The target is LAFE_0C01178g1_1, from Saccharomycetales.

Target sequence: MSDQPNQKIDLAQVVPNAVGMLAFDENDNVIEASGLGKDRVTDIAQLKLVELDSEGFGLLQVENVQIIILKQEGKMIAVYTYIKP

Starting minibinder: SLEEFIRRFLRRFERRARRALPPGEPFEVEGRAASGYLFIFFRINGEPFVFALNIFRYLKRAREEGRPLTDEEIERLAERGERKFLEELRRR

Predicted starting complex, target first:
């Protein structure tokens, strides 16, 4: 490796075309927000309704915005991306 | 290393995915890992798709035991990946 593992890679850096992130706990407390995610805290109720697969992964698309949703150990993370229409 | 794991996984996953596609159909796949997830980004005839596999427990165990993921662990992950891939194809 370049000898420094990527232990703190932000999910927004890994997902192509990411423009924001929003992470929250089971009580709807915001754990972290960046980019577009700072303006989307009101999405939490809708994000919690998205059907997740057995991996804890889900997708929601509204117009040209795709939201990758992950649930792990009681926390939810939404990564906001732009896709071409 | 994480890059080596991803390369080993993608080799197995791509083989499985191509068996489910028509011969010669354009298929591209890329993997990236973060926060205990392995993201699989792929394109079929240029159309983009994504899913993720929760690999946190595999990574934690490998770290605790001081070893890379085994071939058996990678094969199990590739089987999970293939299942998700086939689910996506059925939506088409």
């Amino acid at each position: 490796m370049s000898d420094q593992p990527n232990q703190k890679i932000d999910l927004a850096q890994v997902v192509p075309n990411a423009v924001g992130m929003l992470a929250f706990d089971e009580n709807d407390n915001v754990i972290e927000a960046s980019g577009l995610g700072k303006d989307r805290v009101t999405d939490i109720a809708q994000l919690k309704l998205v059907e997740l697969d057995s991996e804890g992964f889900g997708l929601l698309q509204v117009e040209n915005v795709q939201i990758i949703i992950l649930k792990q150990e009681g926390k939810m993370i939404a990564v906001y991306t732009y896709i071409k229409p | 290393s994480l890059e080596e794991f991803i390369r080993r996984f993608l080799r197995r996953f791509e083989r499985r995915a191509r068996r489910a596609l028509p011969p010669g159909e354009p298929f591209e796949v890329e993997g990236r890992a973060a926060s205990g997830y392995l993201f699989i980004f792929f394109r079929i005839n240029g159309e983009p798709f994504v899913f993720a596999l929760n690999i946190f427990r595999y990574l934690k165990r490998a770290r605790e035991e001081g070893r890379p993921l085994t071939d058996e662990e990678i094969e199990r992950l590739a089987e999970r990946g293939e299942r998700k891939f086939l689910e996506e194809l059925r939506r088409r």

None of these binders has been made or assayed, so every structure and binding effect is a computed prediction.

Problem: The starting design is the first incumbent, the best design so far. How does a variant with R32Y in strand 1, Y37H in strand 2 and R80H in helix 3 compare?

Solution: It is predicted to bind far more weakly. In the incumbent, Arg32 hydrogen-bonds to the backbone of target Val14, Tyr37 to that of target Glu55 and Lys71, and Arg80 forms a salt bridge with Glu55. The variant has no reliable placement, and no single change can be blamed.

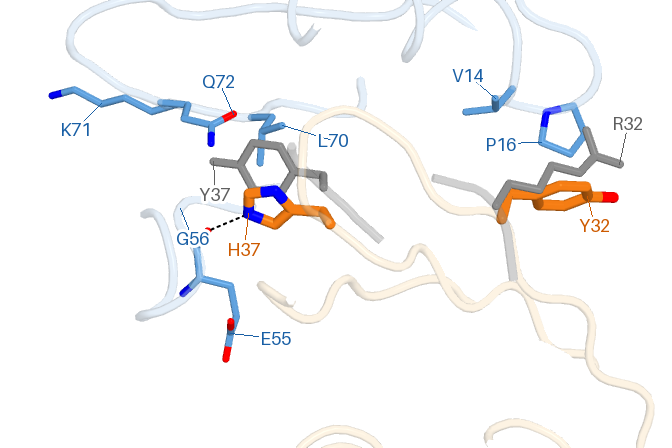
Y37H and R32Y near target Val14, Glu55 and Lys71, with old side chains gray, new ones orange and target residues blue. Here and below, any dashes link polar atoms that lie close in one sampled model; only those that persist from model to model count as bonds in the text.

Problem: What follows from F51A in strand 3, F56T in helix 2 and R80I?

Solution: Together they are predicted to weaken binding greatly, leaving the binding mode uncertain. Binder Phe51 only grazes target Phe57, and binder Phe56 makes no lasting contact. Removing their rings may disturb the binder's own packing, while isoleucine cannot keep Arg80's salt bridge.

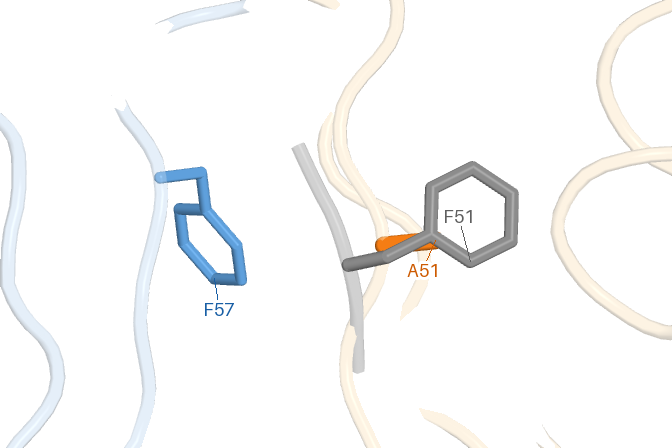
F51A beside target Phe57.

Problem: How does the binder fare with Y37R and F56M?

Solution: The pair is predicted to be very harmful. Binder Tyr37 lies against target Leu70 and Gln72, and a flexible, charged arginine may suit that surface poorly. With no dependable complex to inspect and Met56 also present, this remains an inference.

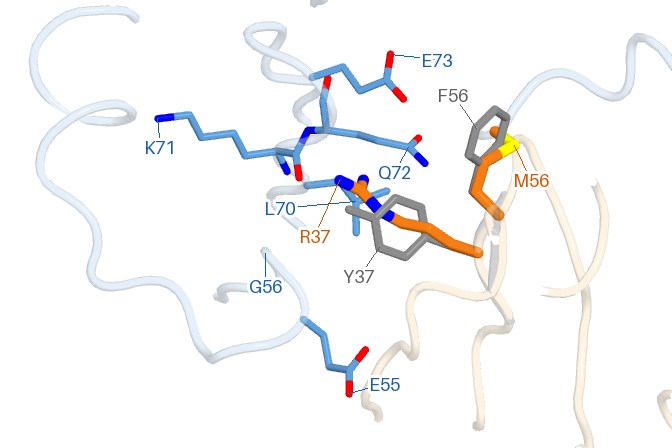
Y37R and F56M overlaid on the earlier pose, near target Leu70, Gln72 and Glu73.

Problem: A variant pairs S35N, in the loop before strand 2, with Y37I. What is the effect?

Solution: The changes are predicted to be harmless but no gain, so the incumbent stays. Binder Ile37 loses tyrosine's hydrogen bonds yet still rests on target Leu70 and Gln72. Binder Asn35 keeps serine's contact with target Leu11 and adds a backbone hydrogen bond to Gln72. Either that compensates, or nonpolar packing is what position 37 mainly needs.

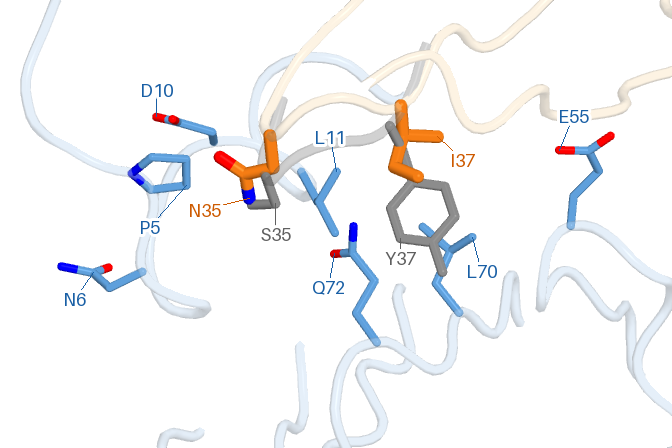
S35N and Y37I with target Leu11, Leu70 and Gln72.

Problem: What if Y37E and F41A in strand 2 accompany L53F in strand 3?

Solution: Much weaker binding is predicted, with no trustworthy pose. Glutamate at binder position 37 would bring negative charge near target Glu55, the residue that binder Leu53 touches. Alanine also removes the Phe41 ring that covers target Val15 and Pro16. Any of these changes could contribute.

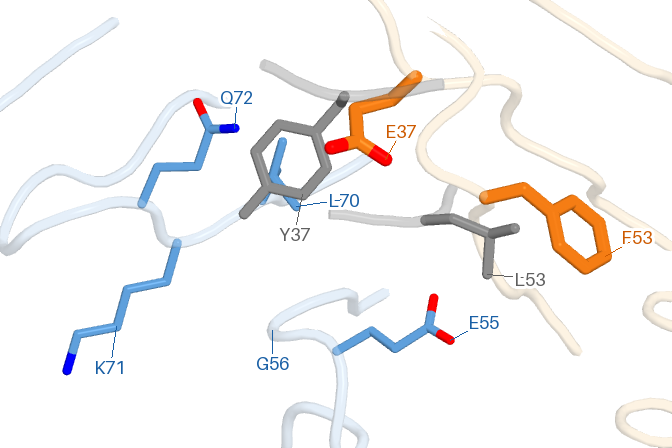
Y37E and L53F near target Glu55, Leu70 and Gln72.

Problem: What does N54D, in strand 3, do alone?

Solution: It is predicted to weaken binding. Binder Asn54 makes a backbone hydrogen bond to target Glu55, which aspartate could in principle keep, but the variant's placement is unsure. Added negative charge beside Glu55 may be unwelcome in this particular design.

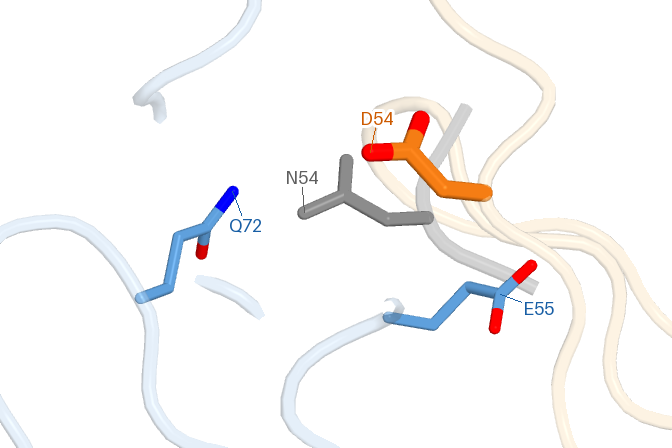
N54D with target Glu55 and Gln72.

Problem: How do A52I in strand 3, F56I and R80F perform together?

Solution: This variant is predicted to bind far more weakly, and no clear arrangement emerges. Binder Ala52 sits against target Phe57, where a branched isoleucine may not fit. Phenylalanine also forfeits Arg80's pairing with target Glu55, so crowding is only one possible cause.

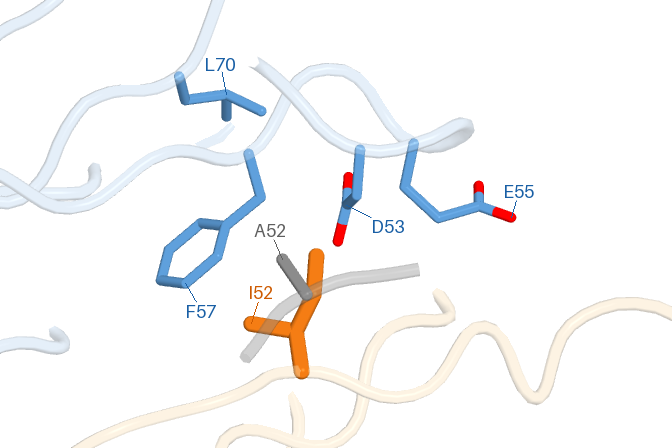
A52I near target Phe57 and Leu70.

Problem: What comes of F41L with N54Y?

Solution: They are predicted to be harmful. Binder Leu41 still touches target Pro16 but no longer reaches Val15, while Tyr54 retains the backbone bond to target Glu55. Elsewhere, binder Val50 leaves target Leu59, and binder Lys84 settles against target Asp53. Thinner hydrophobic contact is a plausible cause, though neither change is isolated.

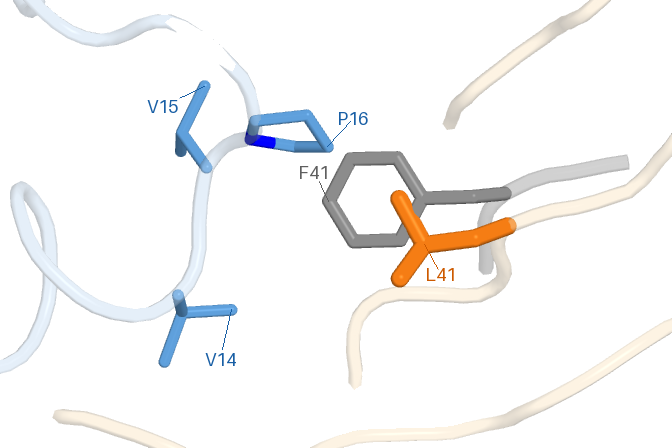
F41L with target Val14, Val15 and Pro16.

Problem: What happens when R32H is combined with N54D?

Solution: Binding is predicted to weaken sharply, with no credible pose. The loss exceeds that of N54D alone, which points to an added cost from R32H. Histidine may be too short to copy binder Arg32, which both leans on target Val14 and hydrogen-bonds to its backbone.

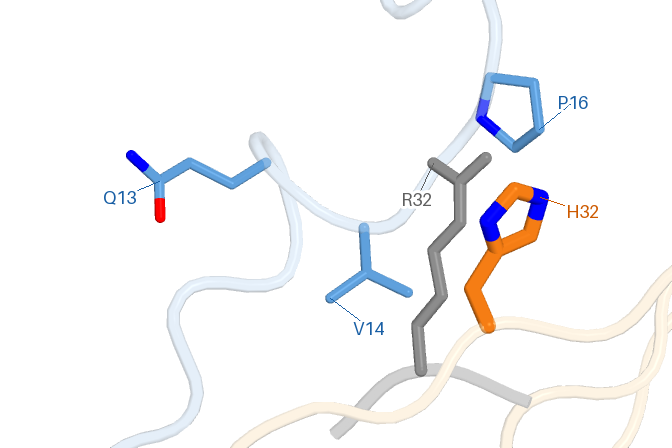
R32H near target Gln13, Val14 and Pro16.

Problem: How does a variant carrying S35E and F56L compare?

Solution: It is predicted to bind more tightly and becomes the incumbent. Binder Glu35 touches target Leu11 as serine did, and Leu56, like the phenylalanine before it, has no persistent contact here. The contacts do not explain the gain or show which change supplies it.

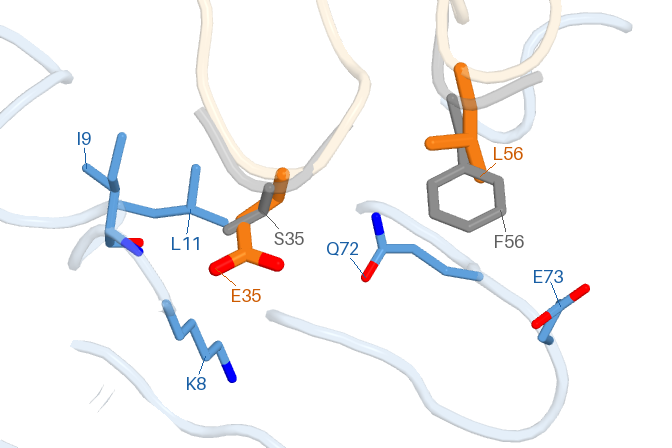
S35E and F56L with target Leu11, Gln72 and Glu73.

Problem: What does Y37W do to this incumbent?

Solution: The change is predicted to strengthen binding and is carried forward. Binder Trp37 gives up tyrosine's hydrogen bonds but spreads across target Glu55, Gly56 and Lys71 as well as Leu70 and Gln72. Binder Gly36 gains a backbone hydrogen bond to Gln72, and binder Phe39 now reaches target Val14 and Val15. Together with the tolerated isoleucine, this suggests that the site values broad packing above hydrogen bonds from the side chain.

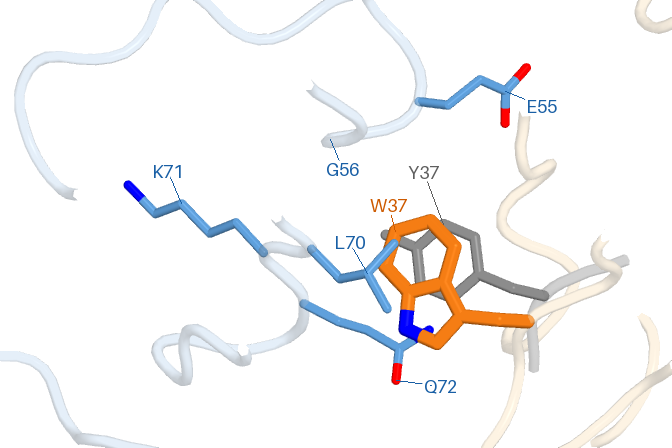
Y37W with target Glu55, Gly56, Leu70, Lys71 and Gln72.

Problem: What is the effect of F39N in strand 2 with K84L in helix 3?

Solution: They are predicted to be severely harmful, and the complex is poorly defined. Binder Phe39 fills a hydrophobic patch of target Leu11, Val14, Val15 and Leu70, which a small polar asparagine would probably cover badly. Leucine also removes the salt bridge from binder Lys84 to target Asp53.

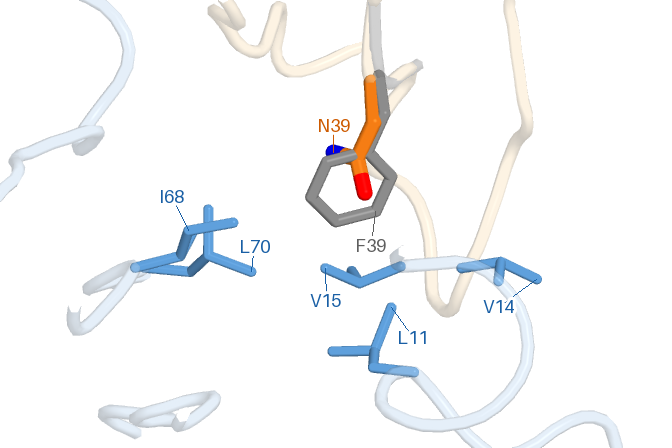
F39N overlaid on the earlier pose, among target Leu11, Val14, Val15 and Leu70.

Problem: How does F39H fare alongside F51I?

Solution: The variant is predicted to bind much more weakly and cannot be placed with assurance. Histidine keeps a ring at binder position 39, but a smaller, more polar one, likely a poor match for that patch. Binder Phe51, which in the incumbent rests on target Phe57, is also replaced and may share the blame.

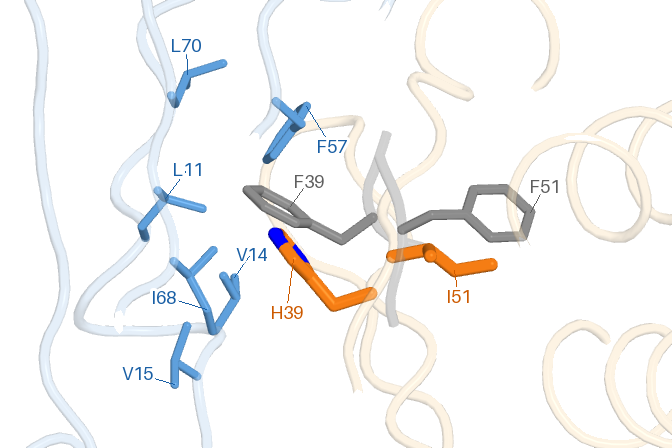
F39H and F51I near target Leu11, Val15, Phe57 and Leu70.

Problem: What does the incumbent make of N54D together with E88M in helix 3?

Solution: The pair is predicted to be helpful, and both changes are kept. Binder Asp54 preserves asparagine's backbone bond to target Glu55, along with the hydrogen bond and close fit that it now has with target Gln72. Position 88 stays out of steady contact, while binder Val50 gains contact with target Ile68 and Lys84 with target Phe57. N54D alone was unfavorable earlier, so context seems to matter: the intervening changes, or removing Glu88's negative charge, may accommodate it.

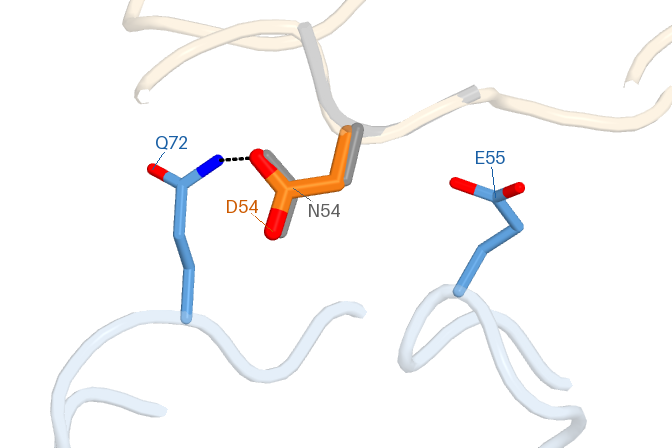
N54D beside target Glu55 and Gln72.

Problem: What results from I6V and E14D in helix 1, plus E35R?

Solution: Tighter binding is predicted, making this variant the incumbent. Binder Arg35 keeps the contact with target Leu11, trades glutamate's salt bridge to target Lys75 for one to target Glu32, and hydrogen-bonds to the backbone of target Ile9. Its long, positive side chain plausibly suits these partners. Neither helix change makes steady target contact, but an indirect contribution cannot be excluded.

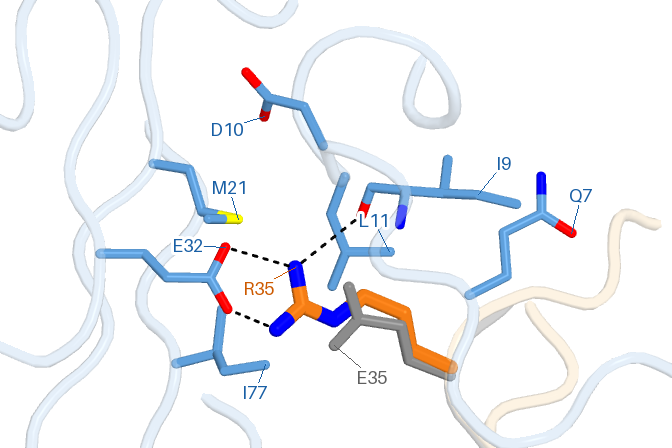
E35R with target Ile9, Leu11 and Glu32.

Problem: How does K60H, in helix 2, affect binding?

Solution: It is predicted to leave binding about the same and is not adopted. Binder Lys60 forms a salt bridge with target Glu73, which the shorter histidine merely brushes. That ion pair appears to add little, perhaps because water competes for both charges.

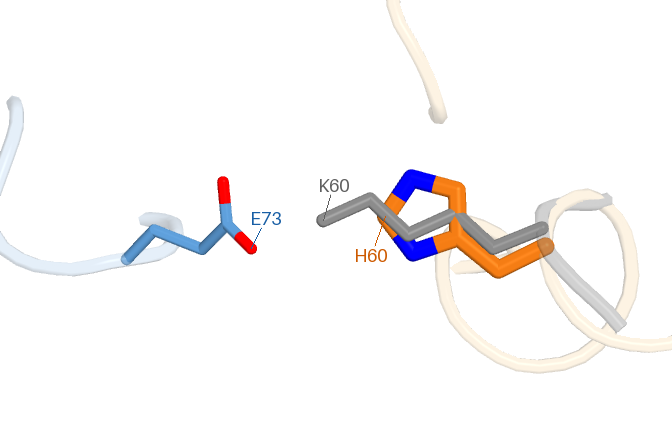
K60H with target Glu73.

Problem: What does R80S do by itself?

Solution: The change is predicted to be harmless, and the incumbent stands. Binder Ser80 hardly reaches target Glu55, so arginine's salt bridge is dispensable here. This cautions against blaming that bridge alone for the earlier losses involving position 80, although those arose in a different design.

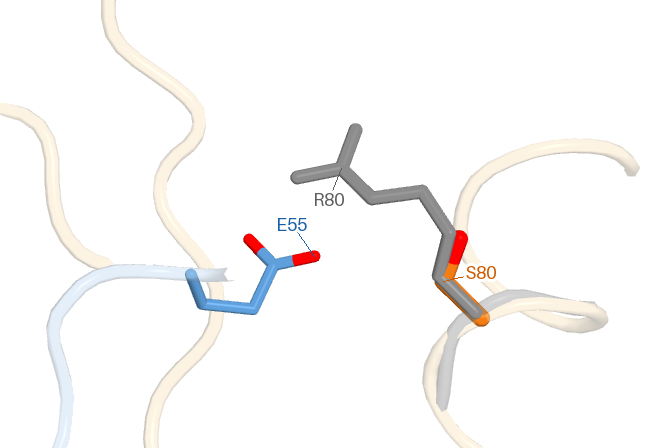
R80S with target Glu55.

Problem: How does L2H in helix 1, combined with F51L, compare?

Solution: Binding is predicted to be essentially unchanged, so neither change is kept. Binder position 2 has no regular contact before or after, and Leu51 only skims target Phe57. Binder Phe39 loses target Val15 and Lys84 loses Phe57, while Val50 gains target Leu59 and Lys84 hydrogen-bonds to target Ser54. These shifts may roughly cancel.

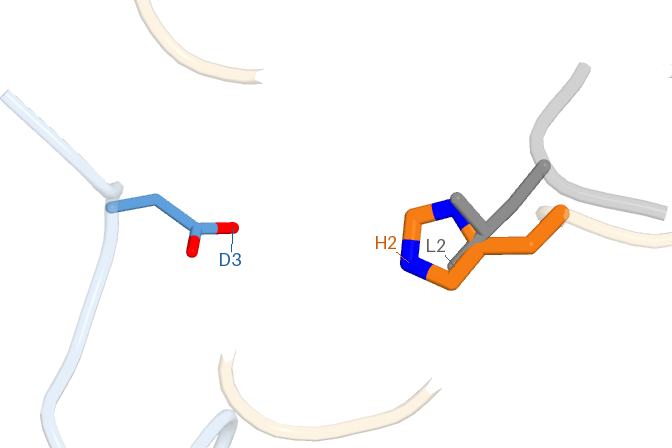
L2H with target Asp3.

The best design overall carries I6V, E14D, S35R, Y37W, N54D, F56L and E88M. It is predicted to bind far more tightly than the start, with a confidently modelled interface.

Final sequence: SLEEFVRRFLRRFDRRARRALPPGEPFEVEGRAARGWLFIFFRINGEPFVFALDILRYLKRAREEGRPLTDEEIERLAERGERKFLEMLRRR

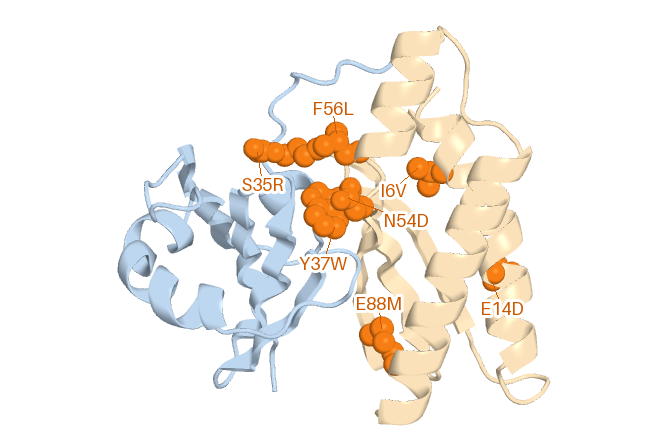
The final complex, with the target pale blue, the binder pale orange and side chains that differ from the start as orange spheres.

The predictions favor large hydrophobic side chains along binder strand 2: tryptophan at 37 over target Gly56, Leu70 and Gln72, phenylalanine at 39 on target Leu11, Val15 and Leu70, and phenylalanine at 41 on target Val15 and Pro16. Tryptophan has the clearest support, since it was introduced alone. In strand 3, the best design keeps Val50 against target Ile68 and a small Ala52 against target Phe57.

Around this core, the predictions favor arginine at binder position 32, reaching the backbone of target Val14, and at 35, reaching target Ile9 and Glu32. Binder position 54 holds target Glu55 through a backbone hydrogen bond, with aspartate acceptable only in a suitable context. Binder Lys84 stays paired with target Asp53, whereas the salt bridges from Lys60 and Arg80 each appear optional.

The changes to avoid are charged residues at binder position 37, polar ones at 39, smaller ones at 41, added bulk at 52 and the loss of arginine at 32. These cautions are tentative, because each comes from variants with several changes at once.